# Mutational analysis of a nanobody against a rhodanese-like protein

## The binding site

Target, a rhodanese-like domain-containing protein from Bdellovibrionota: MSNTMMTLKEFHDSHLKLGKNDVILDVRNPGEYQEAHIANALNIPVTEVGSHADELKKYDHVYIHCKRGGRAKTAFDILSGAGLNNLVCVHDAGMDVWIESGYQVVRG

Starting nanobody (VHH): QVQLVESGGGLVQAGGSLRLSCAASGYTSRIDLMGWYRQAPGKERELVAGIFVDVGGTYYADSVKGRFTISRDNAKNTVYLQMNSLKPEDTAVYYCAASNFDDDGGRYWGQGTQVTVSS

This is the structural model for those sequences.
């Protein structure tokens, strides 16, 4: 297994077909998440993501996204350095484009 | 614009210590993370250690935990990397990096400082 990158469009096209043991990881702050997030996304802010590395290793794939891609890339680097090899970084955009594109969100 | 100036690299014997410094200047109020990456010949650049400016939390790659310590001088926008118990596999160019989380992954890089650990 190896860590990979994908675009937001690729992620949107595939996100409803993820396996049972895949996780959508939102590394924004809780207020951003509560305003709007992808259904079933797990929220772990980028500042805390390293302390969850052992938990995240257990998934088949961890799809990392944020507001615009920057925090996702940082989380990717942190978790890669912690030895994870199941990471998929949504690197080129995030929830700003997701919402502007009219894609489905959950609130709360 | 942010400028980053590293210092402290050099040649050291295995088991030795070095301390790297990185001073940030310019538009530093937008920095959320400062840290150190390294790149050995033929390898990808990897994050080694970081410090979150606002909350003060730190991160270390598994390969350096217990040996390296990152710290920040809040008044001077300077981060330090204390590297103890150095191994030949720590040999790399070490780059200071600064990130703004709102700036679409914008990263600022120093020019790098060579660390060479001889066996």
């Amino acid at each position: 297994m190896s860590n990979t990158m994908m675009t937001l469009k690729e992620f949107h096209d595939s996100h409803l077909k993820l396996g049972k043991n895949d996780v959508i990881l939102d590394v924004r702050n809780p207020g951003e998440y509560q305003e709007a997030h992808i259904a079933n996304a797990l929220n772990i802010p980028v500042t805390e993501v390293g302390s969850h590395a052992d938990e995240l290793k257990k998934y088949d794939h961890v799809y990392i996204h944020c507001k615009r891609g920057g925090r996702a890339k940082t989380a990717f680097d942190i978790l890669s350095g912690a030895g994870l090899n199941n990471l998929v970084c949504v690197h080129d955009a995030g929830m700003d484009v997701w919402i502007e594109s009219g894609y489905q969100v959950v609130r709360g | 614009q942010v400028q980053l100036v590293e210092s402290g690299g050099g040649l050291v014997q295995a088991g030795g210590s070095l301390r790297l410094s990185c001073a940030a200047s310019g538009y530093t109020s937008r920095i959320d993370l400062m840290g150190w990456y390294r790149q050995a010949p033929g390898k990808e650049r990897e994050l080694v250690a970081g410090i979150f400016v606002d909350v003060g939390g730190t991160y270390y790659a598994d390969s350096v935990k217990g040996r390296f310590t990152i710290s920040r001088d809040n008044a001077k926008n300077t981060v330090y990397l204390q590297m103890n118990s150095l191994k030949p596999e720590d040999t790399a160019v070490y780059y200071c990096a600064a990130s703004n989380f709102d700036d679409d992954g914008g990263r600022y890089w120093g020019q790098g400082t060579q660390v060479t650990v001889s066996s």

The target site spans a helical face from Gly70 to Ala82 and the loop segments Val46–Glu48, Arg68–Gly69 and His91–Asp92. The starting nanobody's framework meets target Asp77, Ile78, Gly81 and Ala82. Its CDR2 loop covers target Thr47 and Ile78, while CDR3 reaches target Val46, Arg68, Arg71, Thr74 and Asp77.

Every structure is modeled, and every outcome is predicted from the modeled interface rather than measured. Each candidate is compared with its parent, the best design so far. Numbering is sequential along each chain, not an antibody scheme, and residues belong to the nanobody unless marked as the target's.

## CDR2 and CDR3 at the target loops

Candidate 1, p.Gly57Lys + p.Phe101Leu, is predicted to be beneficial and becomes the parent. Gly57 has no stable contact, whereas Lys57 in CDR2 forms a salt bridge with target Glu48 and a hydrogen bond to the target Thr47 backbone. In CDR3, Leu101 still rests against target Val46 and Arg71, leaves target Thr74 and adds a backbone hydrogen bond to target Arg71. Phe52 gains target Val46, while Val55 and Tyr59 lose contacts. The new charge pair plausibly helps, but neither mutation is tested alone.

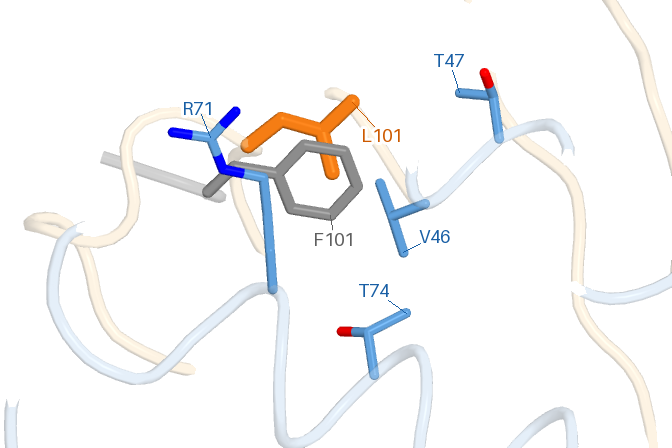
Close-up of p.Phe101Leu, with the old side chain gray, the new one orange, and target Val46, Thr47, Arg71 and Thr74 blue. These views use one predicted model apiece and draw its polar contacts as dashes; the description keeps to bonds found in a majority of the models.

With p.Leu101Tyr + p.Asp103Tyr, predicted affinity falls, and the parent stays. In this parent, Asp103 pairs with target Arg71 and hydrogen-bonds to the target backbone at Lys67, Arg68, Gly70 and Arg71. Tyr103 only grazes target Arg68. Tyr101 preserves the packing of leucine but loses its backbone hydrogen bond. A likely inference is that a bulky, neutral ring cannot replace a compact carboxylate in this basic loop.

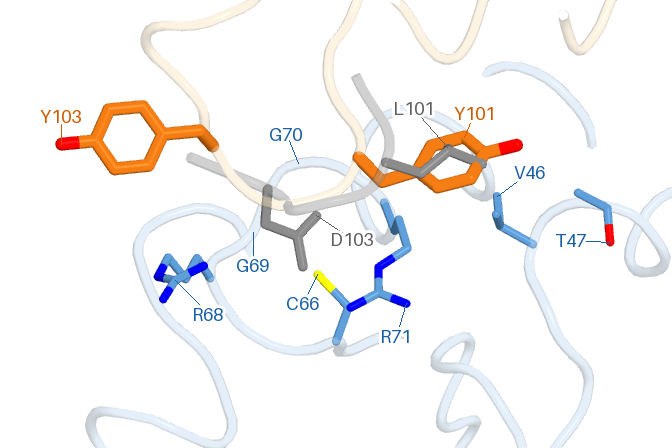
The mutations p.Leu101Tyr + p.Asp103Tyr beside target Val46, Arg68, Gly70 and Arg71.

The CDR3 pair p.Asp104Ala + p.Gly105Asn comes out ahead in the prediction and is carried forward. Position 104 exchanges packing against target Arg68 for a backbone hydrogen bond to target Lys73, which Asn105 also brushes. Shortening one side chain and replacing a flexible glycine may let the loop settle differently.

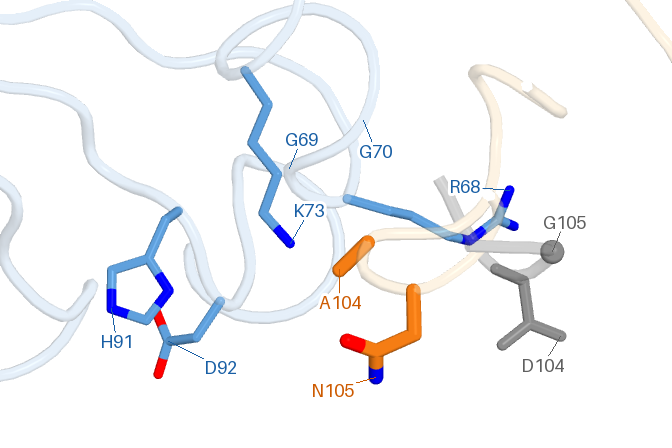
View of p.Asp104Ala + p.Gly105Asn near target Arg68, Lys73 and Asp92, with the old binder laid onto the new pose.

For p.Ser29Phe + p.Val55Ile, predicted affinity rises, and both mutations are kept. Position 29 in CDR1 has no lasting contact in either form. Val55 only skims target Thr47, whereas Ile55 packs against it. The extra carbon plausibly closes a small gap, although its effect is not isolated.

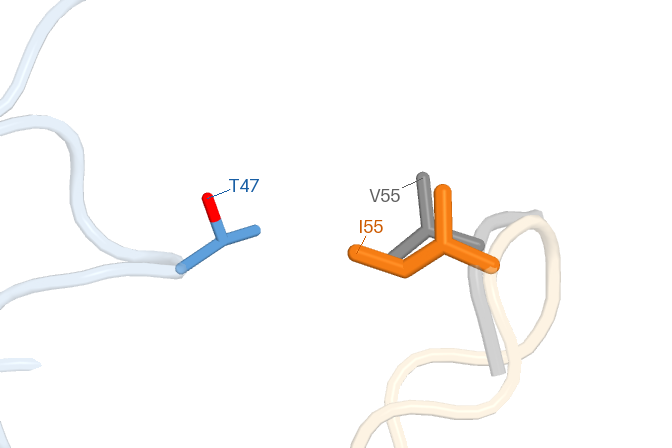
The mutation p.Val55Ile beside target Thr47.

## CDR3 and the target helix

Candidate 5, p.Leu33Val + p.Asp54Glu + p.Ser99Ile + p.Asp103Ser, is predicted to be beneficial and replaces the parent. Position 33 withdraws from target Thr74, Ile99 touches it lightly, and position 54 remains out of contact. In this parent Asp103 only grazes target Gly70, so serine has little to lose. Leu101 now packs against target Thr74, while Arg107 hydrogen-bonds to it and lies against target Lys73. The gain may come indirectly, from better seating of CDR3 on the helix.

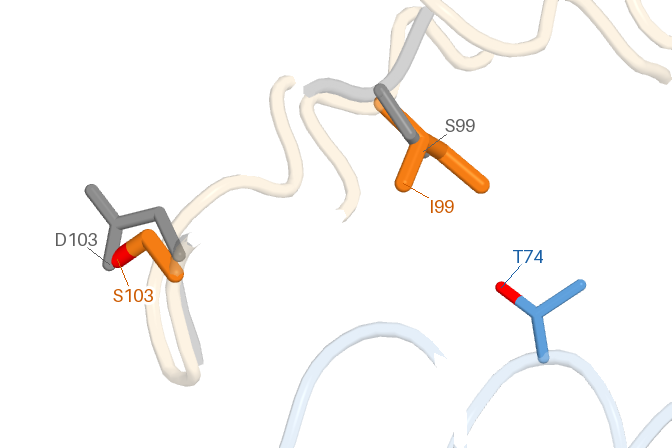
The mutations p.Ser99Ile + p.Asp103Ser with target Thr74.

The combination p.Tyr59Leu + p.Leu101Lys + p.Ser103Arg + p.Arg107Thr is predicted to be strongly deleterious and is discarded. No reliable pose emerges, so only the parent's contacts offer clues. Threonine cannot reproduce the salt bridge from Arg107 to target Asp77, and the new positive charges at 101 and 103 may be repelled by target Arg71 and Arg68. The packing of Tyr59 against target Ile78 is also at stake.

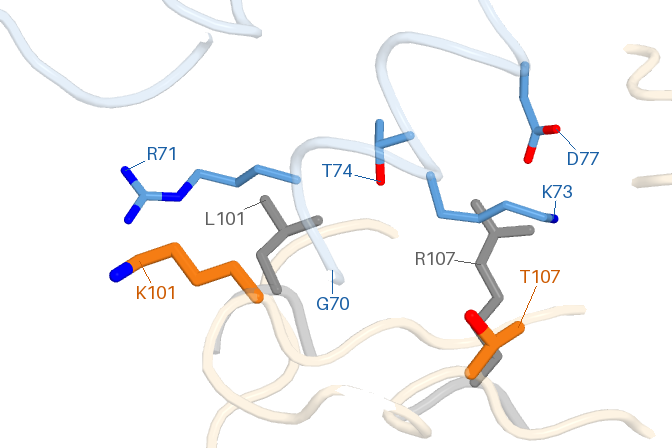
View of p.Leu101Lys + p.Arg107Thr with target Arg71, Lys73, Thr74 and Asp77.

Candidate 7, p.Leu101Tyr + p.Ser103Asn, is predicted to be neutral, an outcome that leaves the parent in place. Tyr101 retains target Arg71 and trades target Thr74 for Gly70, while Asn103 is as peripheral as serine. Tolerance of tyrosine here suggests that candidate 2 suffers more from its mutation at 103, although the parents differ.

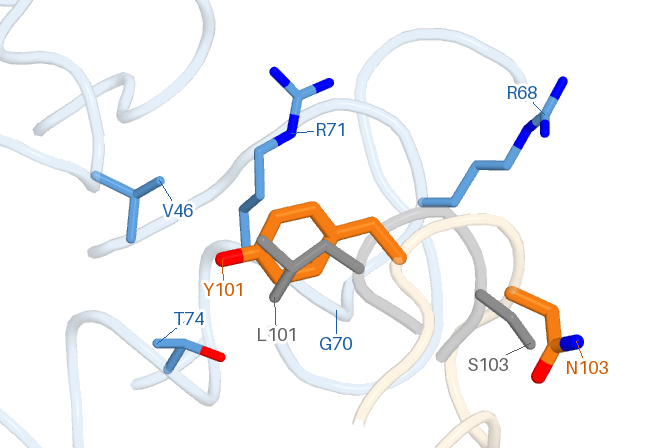
Close-up of p.Leu101Tyr + p.Ser103Asn with target Arg68, Gly70, Arg71 and Thr74.

Predicted affinity holds steady with p.Asn100Asp + p.Ser103Asp. Position 100 stays off the target, and Leu101 gains a hydrogen bond between its backbone and that of target Arg71. The restored Asp103 merely brushes target Gly70, so its earlier network appears to depend on the surrounding loop.

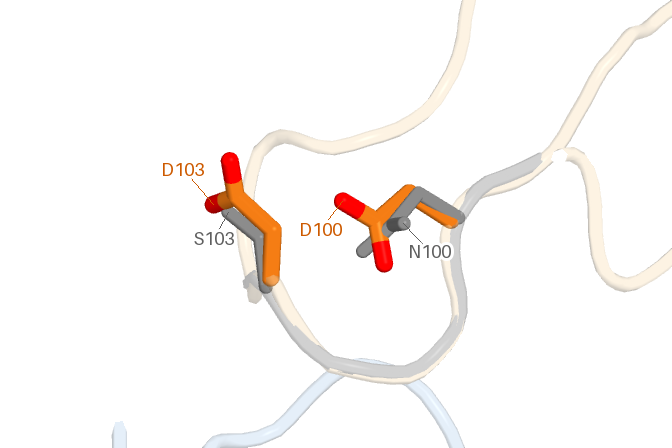
The mutations p.Asn100Asp + p.Ser103Asp, with no target residue close enough to draw.

The pair p.Val53Leu + p.Ser103Asp comes out level in the prediction. Neither side chain at 53 engages the target, and position 103 remains marginal. New hydrogen bonds from Leu101 and Arg107 to the target backbone bring no evident advantage.

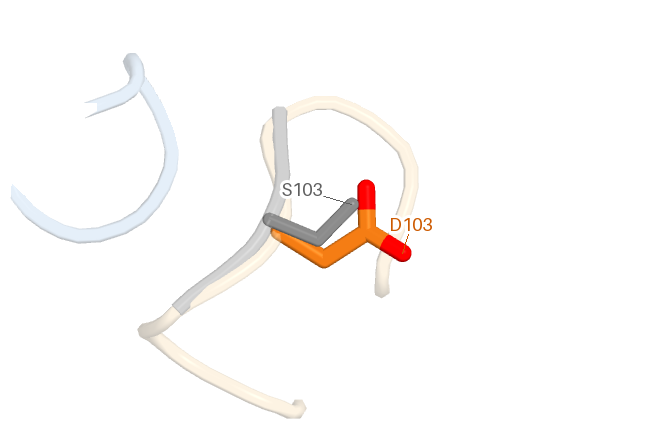
View of p.Ser103Asp, with no target residue within drawing range.

Candidate 10, p.Val53Leu + p.Ile99Asp, is predicted to be neutral. Aspartate grazes target Thr74 as isoleucine does, but the Leu101 and Arg107 contacts gained in candidate 5 disappear. Their loss without clear cost cautions against crediting them alone for that gain.

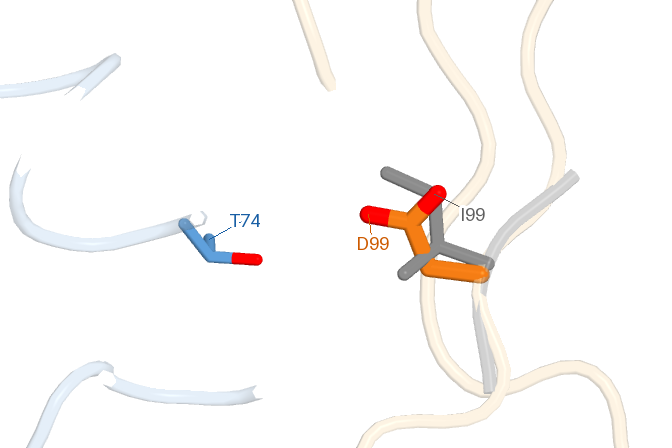
The mutation p.Ile99Asp beside target Thr74.

## The Arg68 side of the target

With p.Ser103Asp + p.Ala104Pro, predicted affinity is essentially unchanged. Pro104 keeps the backbone hydrogen bond to target Lys73 and lies against target Arg68 and Gly69, whereas alanine meets target Asp92. Asp103 remains peripheral. The preserved backbone bond may explain why the rigid ring is tolerated.

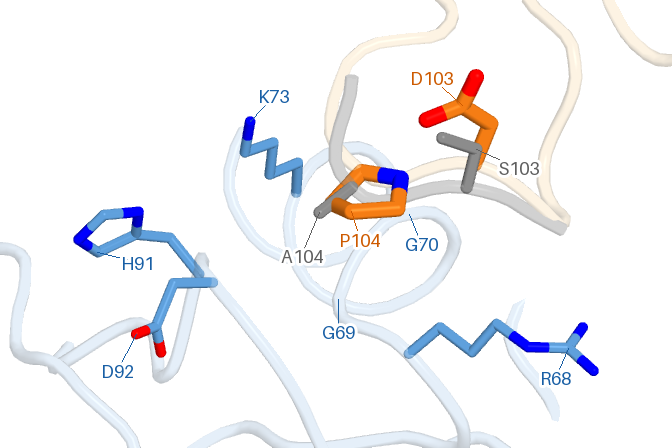
Close-up of p.Ser103Asp + p.Ala104Pro with target Arg68, Gly69, Lys73 and Asp92.

Candidate 12, p.Phe29Ser + p.Asn100Asp, roughly matches the parent in the prediction. Neither position has a stable contact before or after. Elsewhere, Asp102 gains a salt bridge to target Arg68, and Arg107 loses its packing against target Lys73. The tolerated reversion at 29 points toward Ile55 as the useful part of candidate 4.

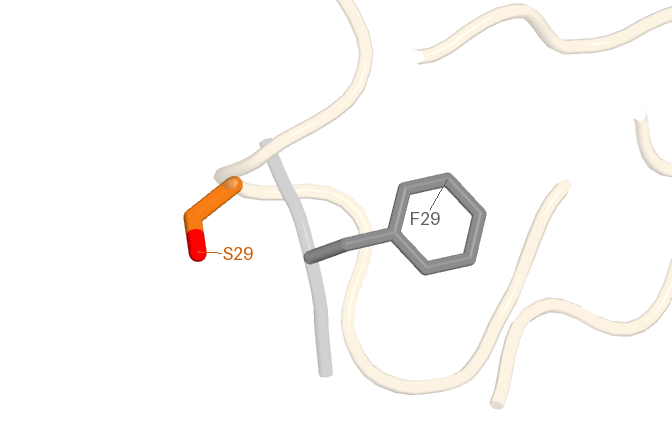
View of p.Phe29Ser, with the old binder laid onto the new pose and no target residue near enough to draw.

For p.Phe52Lys + p.Ile55Tyr + p.Ala104Ile + p.Arg107Lys, predicted affinity falls sharply, and the parent is retained. The candidate cannot be placed on the target with confidence. Lys52 would put a charge where phenylalanine covers target Val46, Thr47 and Ile78, and larger residues at 55 and 104 may crowd their sites. Lys107 keeps the charge but lacks the branched head with which arginine reaches both target Thr74 and Asp77. Any of these could contribute.

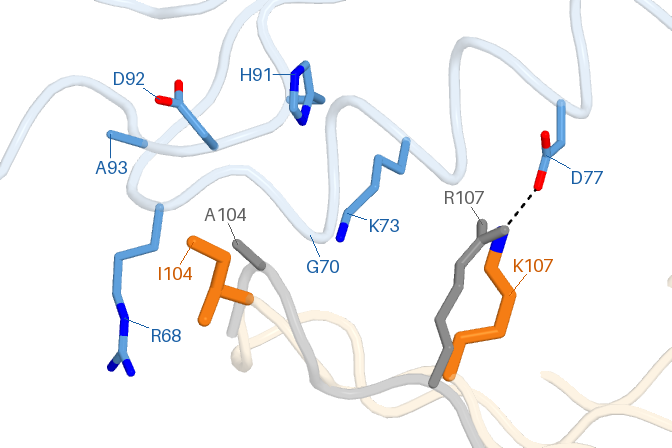
The mutations p.Ala104Ile + p.Arg107Lys with target Arg68, Lys73, Asp77 and Asp92.

The set p.Phe29Ser + p.Arg30Ile + p.Asn100Asp + p.Asp102Glu is predicted to be neutral. Positions 29, 30 and 100 make no lasting contact. The longer Glu102 keeps the backbone hydrogen bond to target Arg68 and adds a salt bridge with it. Meanwhile, Ala104 and Arg107 lose packing against target Asp92 and Lys73, respectively, which may offset any benefit.

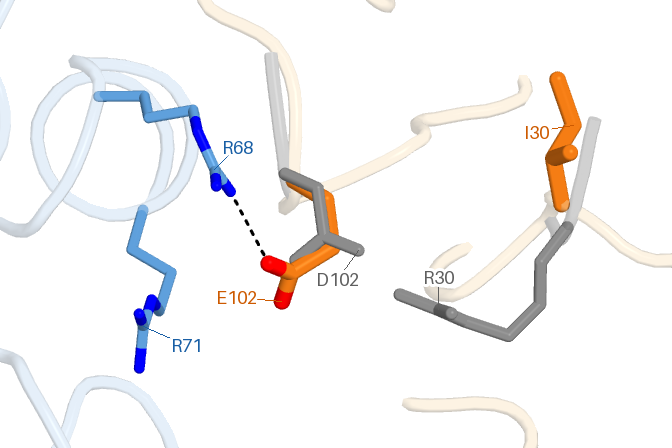
View of p.Arg30Ile + p.Asp102Glu with target Arg68 and Arg71.

## The target's Val46–Ile78 patch and its surroundings

Predicted affinity changes little with p.Leu101Phe + p.Ala104Pro. Phe101 adds target Val46 and Gly70 to the contacts of leucine. Pro104 retains those of alanine and adds target Arg68. Here, broader contact does not translate into a better prediction.

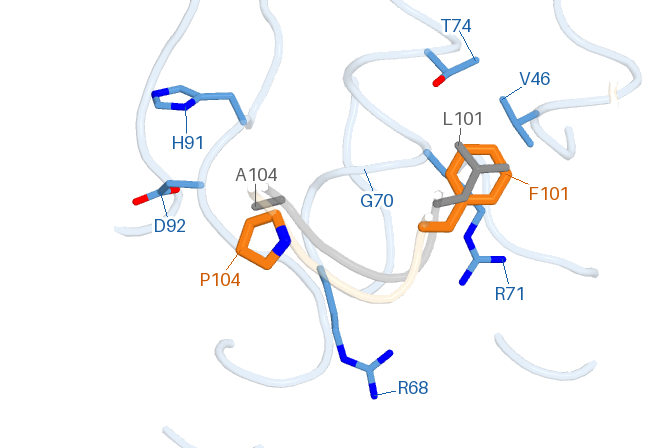
Close-up of p.Leu101Phe + p.Ala104Pro with target Val46, Arg68, Arg71, Thr74 and Asp92.

Candidate 16, p.Tyr59Asn + p.Leu101Phe, comes out even in the prediction. Asn59 still meets target Ile78, Leu47 regains contact with it, and Phe101 again spreads onto target Val46 and Gly70. An aromatic ring at 59 seems dispensable, at least in this combination.

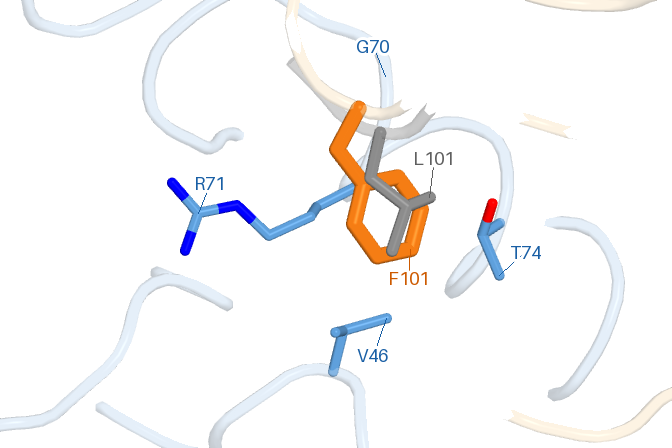
The mutation p.Leu101Phe among target Val46, Gly70, Arg71 and Thr74.

The CDR2 pair p.Phe52Pro + p.Lys57Leu comes out far behind in the prediction and is dropped. Pro52 loses all the packing against target Val46, Thr47 and Ile78. Leu57 forms neither the salt bridge to target Glu48 nor the hydrogen bond to target Thr47, and Ile55 loses its packing too. Removing nonpolar and polar anchors together probably loosens CDR2, though their shares cannot be separated.

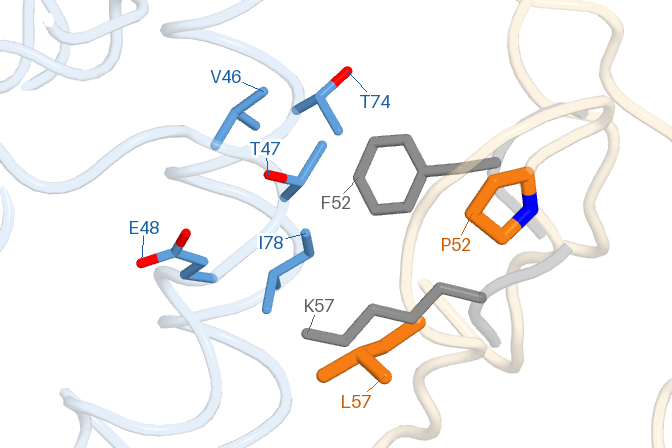
View of p.Phe52Pro + p.Lys57Leu with target Val46, Thr47, Glu48 and Ile78.

Candidate 18, p.Thr28Ile + p.Phe29Ser + p.Met34Arg + p.Asp102Glu, is predicted to be neutral. The CDR1 positions stay out of contact. Glu102 again pairs with target Arg68, while Arg107 loses its packing against target Lys73. This salt bridge seems to add little, as is common for charge pairs exposed to water.

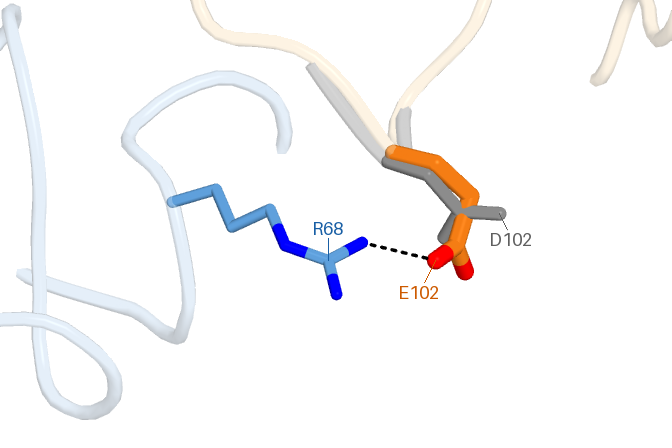
The mutation p.Asp102Glu beside target Arg68.

With p.Arg30Ile + p.Ser103Asp, predicted affinity stays about the same. Position 30 does not engage the target, and Asp103 only skims target Gly70. Leu101 gains its backbone bond to target Arg71 as Ala104 leaves target Asp92, apparently an even exchange.

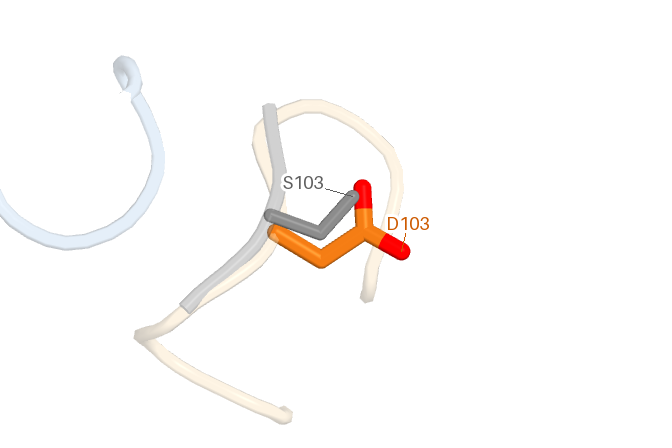
Close-up of p.Ser103Asp, with no target residue near enough to show.

## The interface as a whole

The best design is candidate 5, which is predicted to bind far better than the start and has a confidently modeled interface. It carries p.Ser29Phe + p.Leu33Val + p.Asp54Glu + p.Val55Ile + p.Gly57Lys + p.Ser99Ile + p.Phe101Leu + p.Asp103Ser + p.Asp104Ala + p.Gly105Asn.

Final sequence: QVQLVESGGGLVQAGGSLRLSCAASGYTFRIDVMGWYRQAPGKERELVAGIFVEIGKTYYADSVKGRFTISRDNAKNTVYLQMNSLKPEDTAVYYCAAINLDSANGRYWGQGTQVTVSS

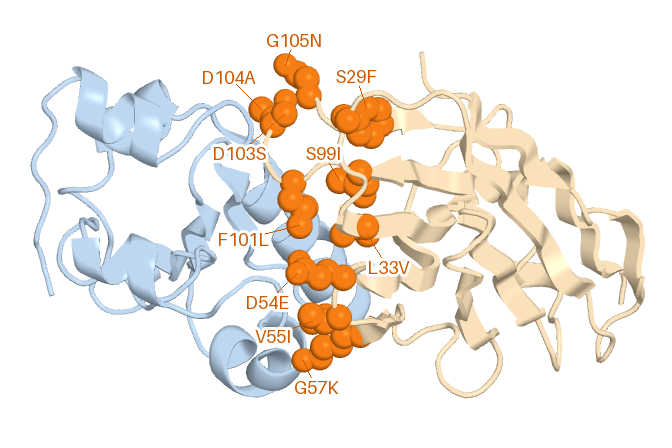
The final complex, with the target pale blue, the binder pale orange and the side chains that differ from the start as orange spheres.

In CDR2, the predictions favor an aromatic Phe52 over target Val46, Thr47 and Ile78, an aliphatic Ile55 against target Thr47, and a positive Lys57 opposite target Glu48. On the helix, they favor keeping Arg107 at target Thr74 and Asp77. Framework Tyr37 and Leu47 also meet target Asp77, and Asp62 meets target Gly81 and Ala82, but no mutation tests these three.

Elsewhere in CDR3, the favored designs place leucine or an aromatic residue at 101 against target Arg71, and alanine or proline at 104 with a backbone bond to target Lys73. Either acidic residue suits 102 beside target Arg68, and serine, asparagine or aspartate suits 103 in the final loop. The sampled mutations at 28–30, 34, 53 and 100 appear to matter little.

The predictions disfavor bulky residues at 103, added positive charge facing target Arg68 and Arg71, and replacement of Phe52, Lys57 or Arg107. Each of these cautions rests on candidates with several mutations at once.